# Shaping a nanobody against a DUF86 protein

Our target is a DUF86 domain-containing protein from Aeromonadaceae: MWELDYVHPQQGTTSIDNNGYLSAQQEHLDQCELDLAELQRRLSQAPWSRFEQRAAERTLQLLIKSCIGIAKQWSKQVTGKASNEALTAFNRLTDRQLIQVQIPWRKVVGLRNALVHDYLEVDTDIIRDVIASNYHQPLLEFARQGLIALGSVRSEASQ

Our starting binder is this nanobody, numbered sequentially along the chain: QVQLVESGGGLVQAGGSLRLSCAVSGRTSSILDSGWFRQAPGKEREFVATIGRVLGMTLYADSVKGRFTISRDTAKNMVFLQMNSLKIEDTALYYCAVKTNIRRVDATKAESMNYWGQGTQVTVSS

This is the structural model for those sequences.
């Protein structure tokens, strides 16, 4: 249960994002944070090996994917409209003043797309700089903010 | 091999705005992060804001979030700090700095910066 864009078929306002689901997603983000911290520590000591470079690319890809999935679910919850595109989801959250326009999501989503489709053409300096300079922290903060928001669905809308 | 020259400092009343500029010259292609730090009298130099070269991701000190905005003009090799809603505690010597070494972790730390400007004074009066 690790795909945040998975939509459970269950109806109603009872949370399908129960503590088990939200806890699993939080644990995934915690593991991403630990892995990125270890990769950062290793980079301060020596250039990354080929394996470390691939782990960094994959972990960052997974983190951005989590951000996108959370944005889509969160924006659907607050607007009632599903979004096929990541940027639409982020824009809807910004329009509702739920997040600020500080993270350059167009470029962040672009990096994730390049990592998925790029035939190994992504500039490795980009990945190293994001991790070495802690630019992954705002992504973690957004993802955690979104999970809190998803878990805070009004407990009983039928009242 | 990177030279930094700050400008735009001055005296401003609390609540006012000021825009700092940093002209960057030399081996600008080696820059990974550009940032602003400040040092008030009797205090250590502290992080204010940084911006990454490629993605443009930004980080801010908590004390300036929502009030200050860092930006770049890559065509002109300029880095800017827009400071709004200035407070007396923002009074400090403001430094532009750049990180060029990937192995220096954390662009929010002064010791990670490879090159520094001379500083420009910002004084906020009541």

All the structures and effects we discuss are predictions from a structural model, plausible but never checked by measurement.

## 1. An isomer in CDR1

We begin with Leu32→Ile on the binder, which is predicted to boost binding. Leucine only grazes target Asp129, whereas isoleucine, branching closer to the backbone, rests against it. Binder Arg53 also gains a salt bridge to that aspartate, and binder Lys65 to target Glu141, so the benefit may reach beyond the substituted residue. This variant becomes the running best.

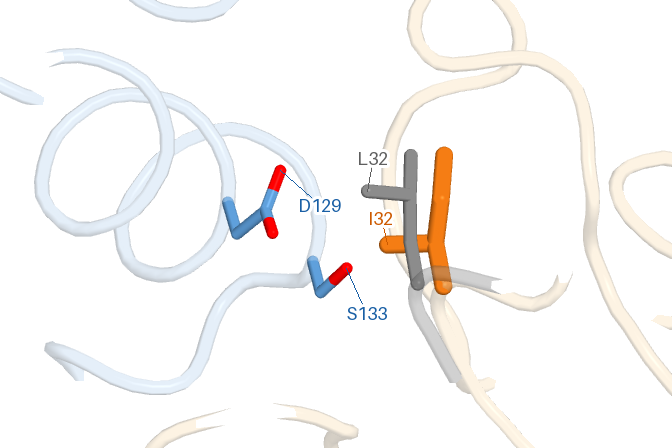
Leu32→Ile beside target Asp129 and Ser133, with the old side chain gray, the new one orange and the target's residues blue. Here and below, any dashes link polar atoms that lie close in one sampled model; the description keeps to bonds found in a majority of the models.

## 2. A hydroxyl in CDR3

Next comes Ala107→Ser, and it is predicted to diminish binding. Alanine lies against target Ser133, their backbones joined by a hydrogen bond. Serine still touches that residue and hydrogen-bonds to it, but the backbone pairing is gone. In this setting that seems a poor exchange, and we keep alanine.

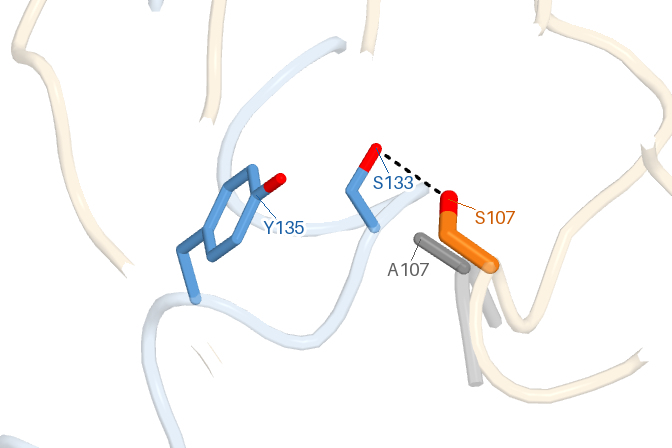
Ala107→Ser with target Ser133 and Tyr135.

## 3. Positions 50, 105 and 107

Together, Thr50→Asp/Val105→Thr/Ala107→Gly are predicted to diminish binding. Aspartate gains a hydrogen bond to target Tyr135. However, the polar threonine hardly reaches target Gln40, Ser44 and Ala132, where valine was seated, and glycine lets go of target Ser133. A looser CDR3 may outweigh the new bond, and the running best stands.

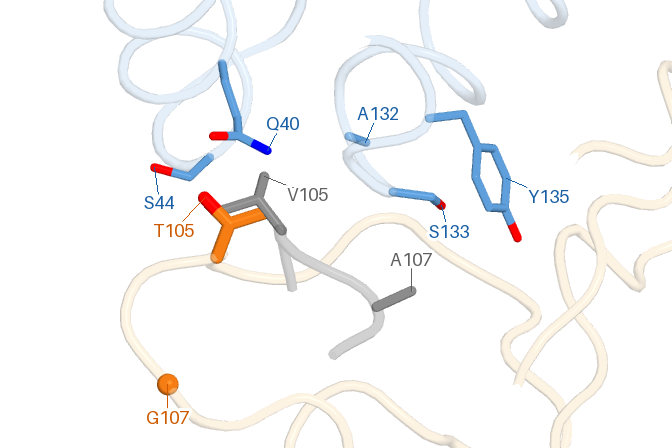
Val105→Thr/Ala107→Gly near target Gln40, Ser44, Ala132 and Ser133.

## 4. Smaller side chains

Now take Ile51→Ser/Leu59→Ala/Ile102→Val/Asp106→Ser, a set predicted to diminish binding sharply. Binder Ala59 keeps target Tyr135 but loses Asn134 and Pro138, while binder Val102 keeps target Arg128 but loses Asp129 and Ala132. Binder Ser106 preserves the backbone bond to target Ala132 without leaning on Asn134, and position 51 stays marginal. Lost packing is the likely cost, so we keep none of this.

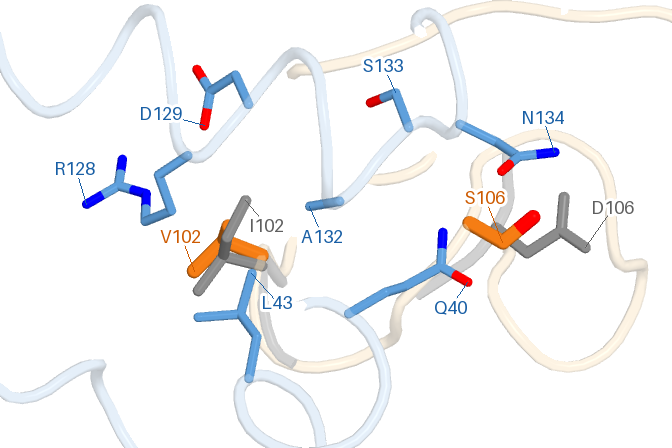
Ile102→Val/Asp106→Ser with target Arg128, Asp129, Ala132 and Asn134.

## 5. Toward negative charge

What about Gly56→Asp/Lys99→Ser/Arg103→Glu? This variant is predicted to diminish binding greatly, although the aspartate forms a salt bridge with target Lys107. Serine loses the lysine's hydrogen bond to target Ser133, glutamate merely brushes target Leu43, and binder Ile102 and Val105 both leave target Ala132. The added negative charge may also suit the acidic patch around target Asp129 poorly.

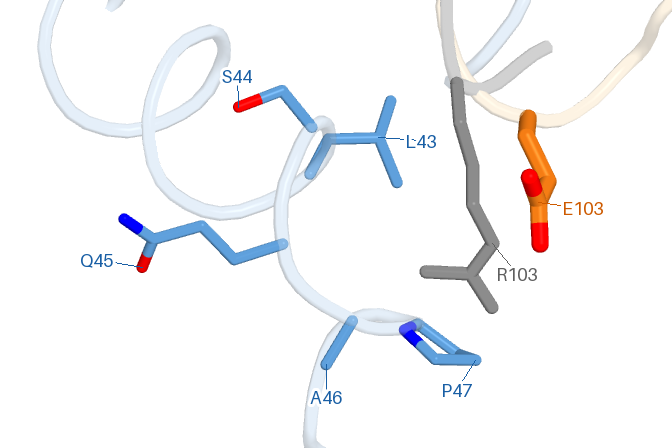
Arg103→Glu beside the target stretch from Leu43 to Pro47.

## 6. Positions 55, 57 and 103

Leu55→Ile/Met57→Gln/Arg103→Tyr is predicted to diminish binding severely, and the binder can no longer be placed reliably. In the running best, binder Leu55 meets target Lys107 and Ile126, and binder Met57 lies among target Ile103, Pro104, Tyr135 and Pro138. A polar glutamine plausibly fits that greasy patch badly, but we cannot separate it from the other substitutions.

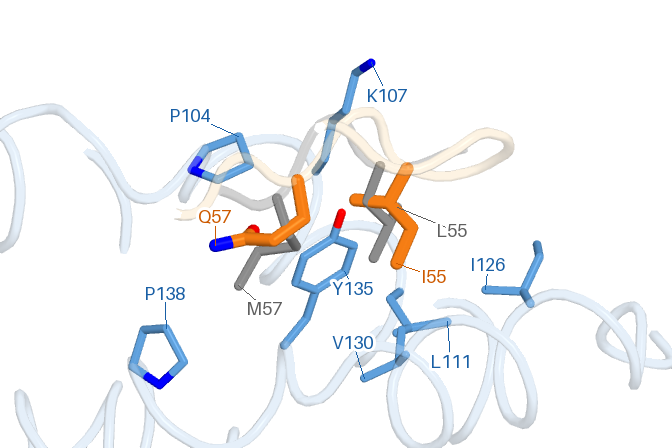
Leu55→Ile/Met57→Gln among target Pro104, Lys107, Ile126, Tyr135 and Pro138.

## 7. Like for like across the loops

With Ile32→Leu/Arg53→Lys/Val54→Ala/Ile102→Leu, the prediction is diminished binding. Alanine still reaches target Ile126, but look at target Asp129. Binder Leu32 only skims it, Lys53 fails to keep the arginine's salt bridge, and Leu102 withdraws, retaining just target Arg128. Shape and reach seem to matter around this aspartate even when the chemistry is conserved.

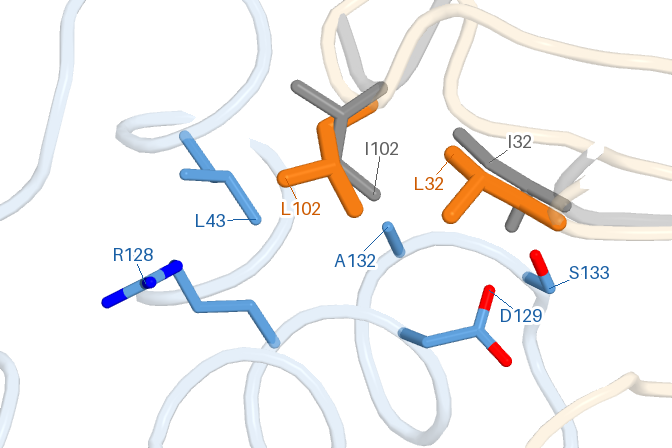
Ile32→Leu/Ile102→Leu around target Arg128, Asp129 and Ala132.

## 8. Position 53 and CDR3

Arg53→Trp/Ile102→Val/Arg103→Thr/Val105→Pro is predicted to leave binding essentially unchanged. None of the new side chains holds a lasting contact, so the salt bridge to target Asp129 and much CDR3 packing disappear. Elsewhere, binder Thr50 gains a hydrogen bond to target Tyr135, and binder Leu55 reaches target Leu111. The contacts do not fully explain the tie, and we stay with the running best.

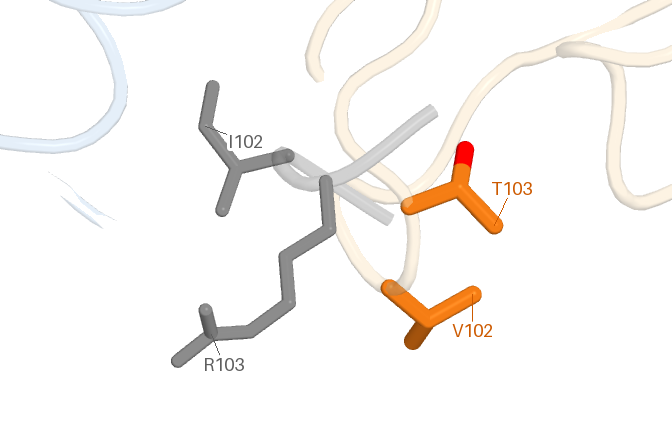
Ile102→Val/Arg103→Thr, with the old binder laid onto the new pose and no target residue near enough to draw.

## 9. Positions 33, 51 and 58

We turn to Asp33→Ser/Ile51→Lys/Thr58→Pro, which is predicted to diminish binding. Serine keeps a hydrogen bond to target Tyr135 but loses that to Ser133. The lysine's backbone bonds to target Tyr135, and proline meets target Gln102. The cost may lie farther off, where binder Leu59, Ile102 and Val105 lose their packing against target Asn134, Asp129 and Ser44, respectively.

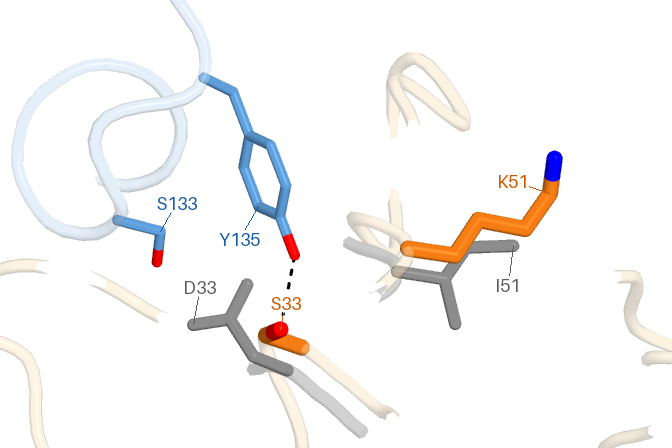
Asp33→Ser/Ile51→Lys with target Ser133 and Tyr135.

## 10. CDR2 and position 102

For Ile51→His/Gly52→Arg/Thr58→Pro/Ile102→Val, binding is predicted to diminish steeply, and no convincing complex emerges. In the running best, the backbone of binder Gly52 hydrogen-bonds to target Tyr135. Glycine allows a close approach that arginine could obstruct, though this variant does not test that idea alone.

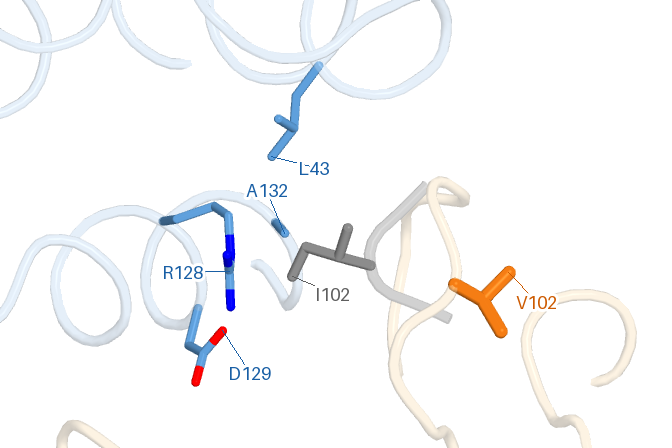
Ile102→Val, laid onto the earlier design's pose, near target Leu43, Arg128, Asp129 and Ala132.

## 11. Position 54 and CDR3

Now consider Val54→Arg/Ile102→Val/Arg103→Ser/Ala107→Ser, which is predicted to boost binding. Arginine keeps the old valine's contact with target Ile126 and adds salt bridges to target Asp123, Asp125 and Asp129, while binder Arg53 gives up its own. A long, positive side chain suits this acidic cluster, even with target Arg128 nearby.

In CDR3, Val102 settles against target Leu43, Arg128 and Ala132, Ser103 meets target Ser44, and Ser107 hydrogen-bonds to target Ser133. The arginine is a tempting explanation, but no variant isolates it. The whole set enters the running best, including the serine that was unfavorable alone.

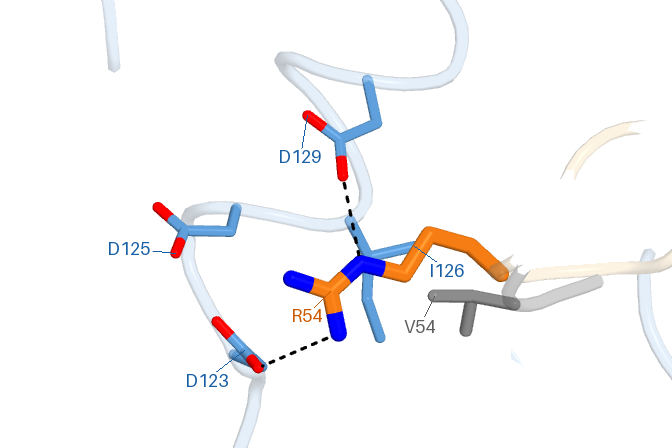
Val54→Arg with target Asp123, Asp125, Ile126 and Asp129.

## 12. A glutamate in each loop

Ile32→Glu/Leu55→Glu/Val102→Glu is predicted to diminish binding drastically, leaving the binder without a dependable placement. The isoleucine lay against target Asp129, the leucine against target Ile126 and Val130, and the valine against target Leu43, Arg128 and Ala132. Charge repulsion and the cost of burying carboxylates probably both contribute.

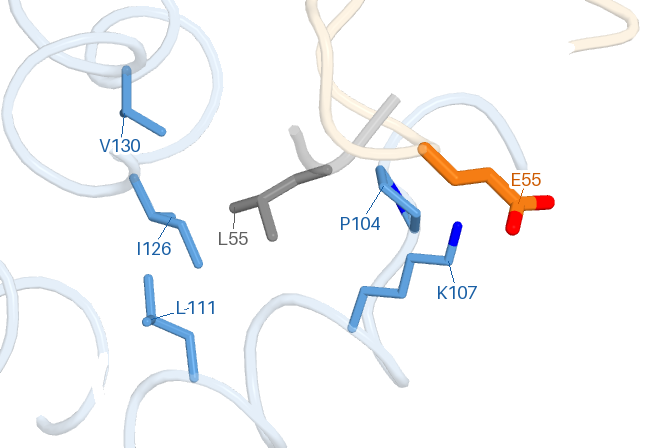
Leu55→Glu, laid onto the earlier design's pose, near target Lys107, Leu111, Ile126 and Val130.

## 13. Positions 33, 99 and 105

And Asp33→Ser/Lys99→Ala/Val105→Pro? This combination is predicted to boost binding. Serine stays against target Tyr135, but the hydrogen bonds made by the old aspartate and lysine vanish. Proline keeps target Gln40 and Ser44 and adds Ala132. Nearby, binder Asp106 now leans on target Asn134, and binder Ser107 pairs backbones with target Ser133. Perhaps smaller side chains and a stiffer loop let CDR3 seat more snugly. We carry all three substitutions forward.

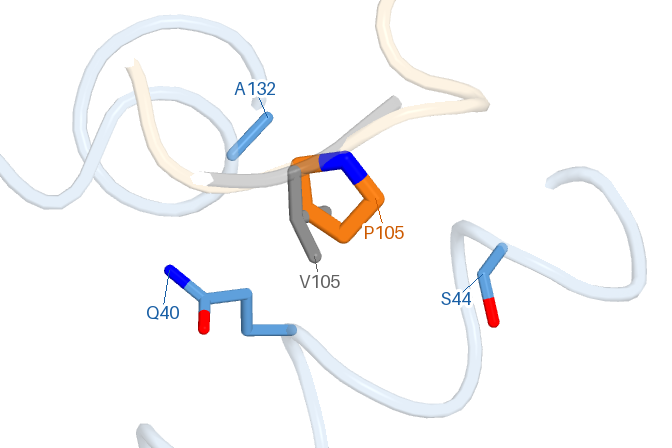
Val105→Pro with target Gln40, Ser44 and Ala132.

## 14. Larger side chains

Next, Ile32→Tyr/Thr50→Leu/Leu55→Phe/Leu59→Arg is predicted to diminish binding greatly, with no trustworthy arrangement of the complex. Leucine cannot supply the hydroxyl of binder Thr50, which hydrogen-bonds to target Tyr135, and arginine brings charge to a position that rests on target Tyr135 and Pro138. The new aromatic rings may also crowd the interface.

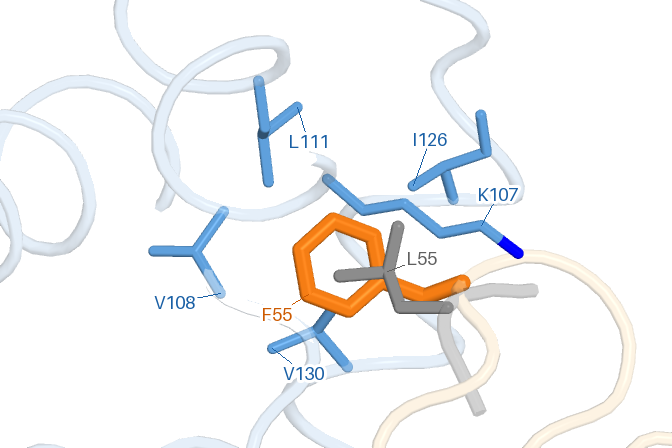
Leu55→Phe among target Lys107, Val108, Leu111, Ile126 and Val130.

## 15. Position 55

On its own, Leu55→Met is predicted to make no appreciable difference to binding. The flexible methionine keeps target Ile126 and trades Val130 for Lys107, Val108 and Leu111. Meanwhile, binder Arg54 loses its salt bridge and packing with target Asp129. These changes may cancel, and leucine stays.

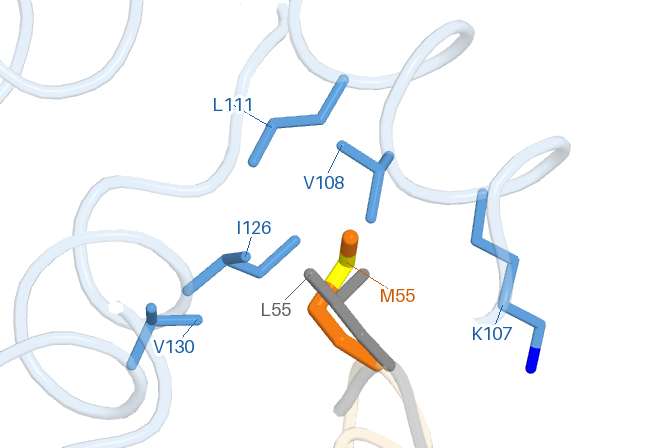
Leu55→Met with target Lys107, Val108, Leu111, Ile126 and Val130.

## 16. Position 59

The single substitution Leu59→Ala is predicted to diminish binding sharply. Leucine spans target Asn134, Tyr135 and Pro138, and with only a methyl group there, the binder finds no assured position. We saw this substitution in company in variant 4. Here it stands alone, supporting the inference that the leucine is a hydrophobic anchor.

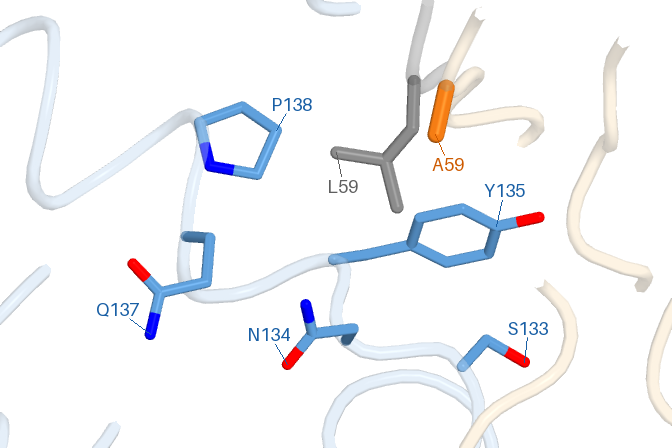
Leu59→Ala beside target Asn134, Tyr135 and Pro138.

## 17. Position 103

When we look at Ser103→Tyr, binding is predicted to diminish greatly. In the running best, serine just brushes target Leu43 and Ser44. Tyrosine finds no stable partner, and binder Asp106 slips off target Asn134. The ring may disturb the loop, but these modest contact changes hardly explain so large an effect.

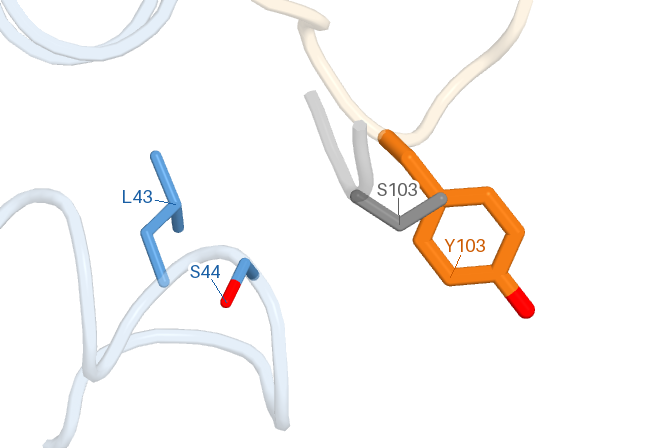
Ser103→Tyr near target Leu43 and Ser44.

## 18. Positions 32, 54, 55 and 106

Ile32→Phe/Arg54→Pro/Leu55→Ile/Asp106→Ile is predicted to diminish binding severely, and the binder's position becomes uncertain. Proline cannot reproduce the arginine's salt bridges to target Asp123 and Asp129, and it may bend CDR2. The other substitutions could disturb packing against target Asp129, Ile126, Val130 and Asn134, so we cannot assign the loss to any one.

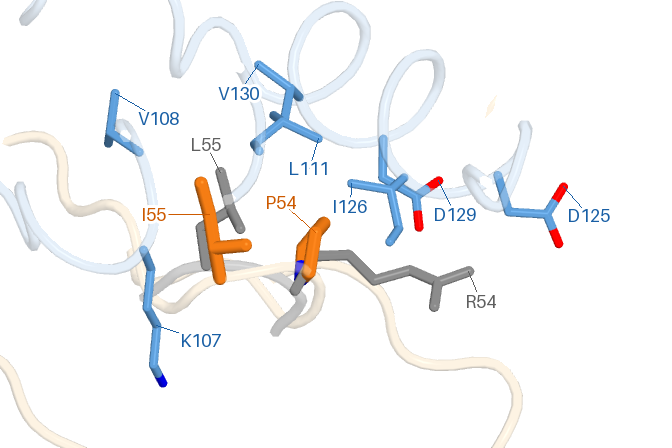
Arg54→Pro/Leu55→Ile near target Asp125, Ile126, Asp129 and Val130.

## What this target wants

The best design overall is variant 13, carrying Leu32→Ile/Asp33→Ser/Val54→Arg/Lys99→Ala/Ile102→Val/Arg103→Ser/Val105→Pro/Ala107→Ser. Together, these substitutions are predicted to boost binding greatly over the start.

Here is its sequence: QVQLVESGGGLVQAGGSLRLSCAVSGRTSSIISSGWFRQAPGKEREFVATIGRRLGMTLYADSVKGRFTISRDTAKNMVFLQMNSLKIEDTALYYCAVATNVSRPDSTKAESMNYWGQGTQVTVSS

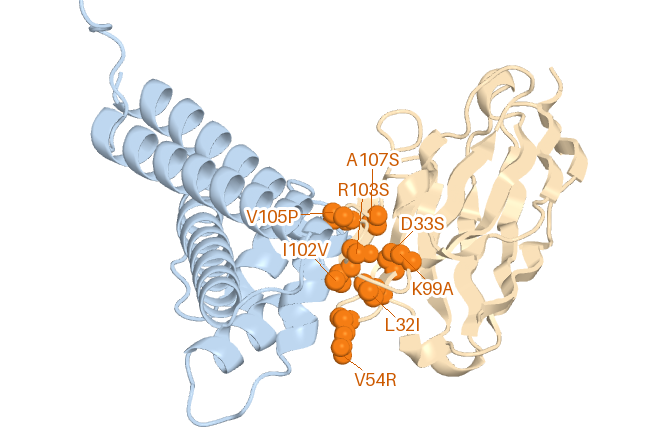
The final complex, with the target pale blue, the binder pale orange and side chains that differ from the start as orange spheres.

The predictions favor a binder that surrounds target Tyr135. Binder Met57 and Leu59 supply hydrophobic bulk there and against target Pro138, while binder Thr50 and the backbone at 51 and 52 supply hydrogen bonds. Beside that core, they favor arginine at 54 facing the target's aspartates, isoleucine at 32, and leucine or methionine at 55 against target Ile126.

In CDR3, they favor compact residues: valine at 102, serine at 103 and proline at 105, with the backbone at 106 and 107 bonded to target Ala132 and Ser133. Small side chains suffice at binder 33 and 99. Most of these preferences emerge in combinations, so we should treat them as sets.

The predictions argue most directly against trimming binder Leu59 to alanine or placing tyrosine at 103. With less certainty about the individual causes, they also discourage glutamates at the packing positions, a polar residue at 57, and bulk in place of Gly52.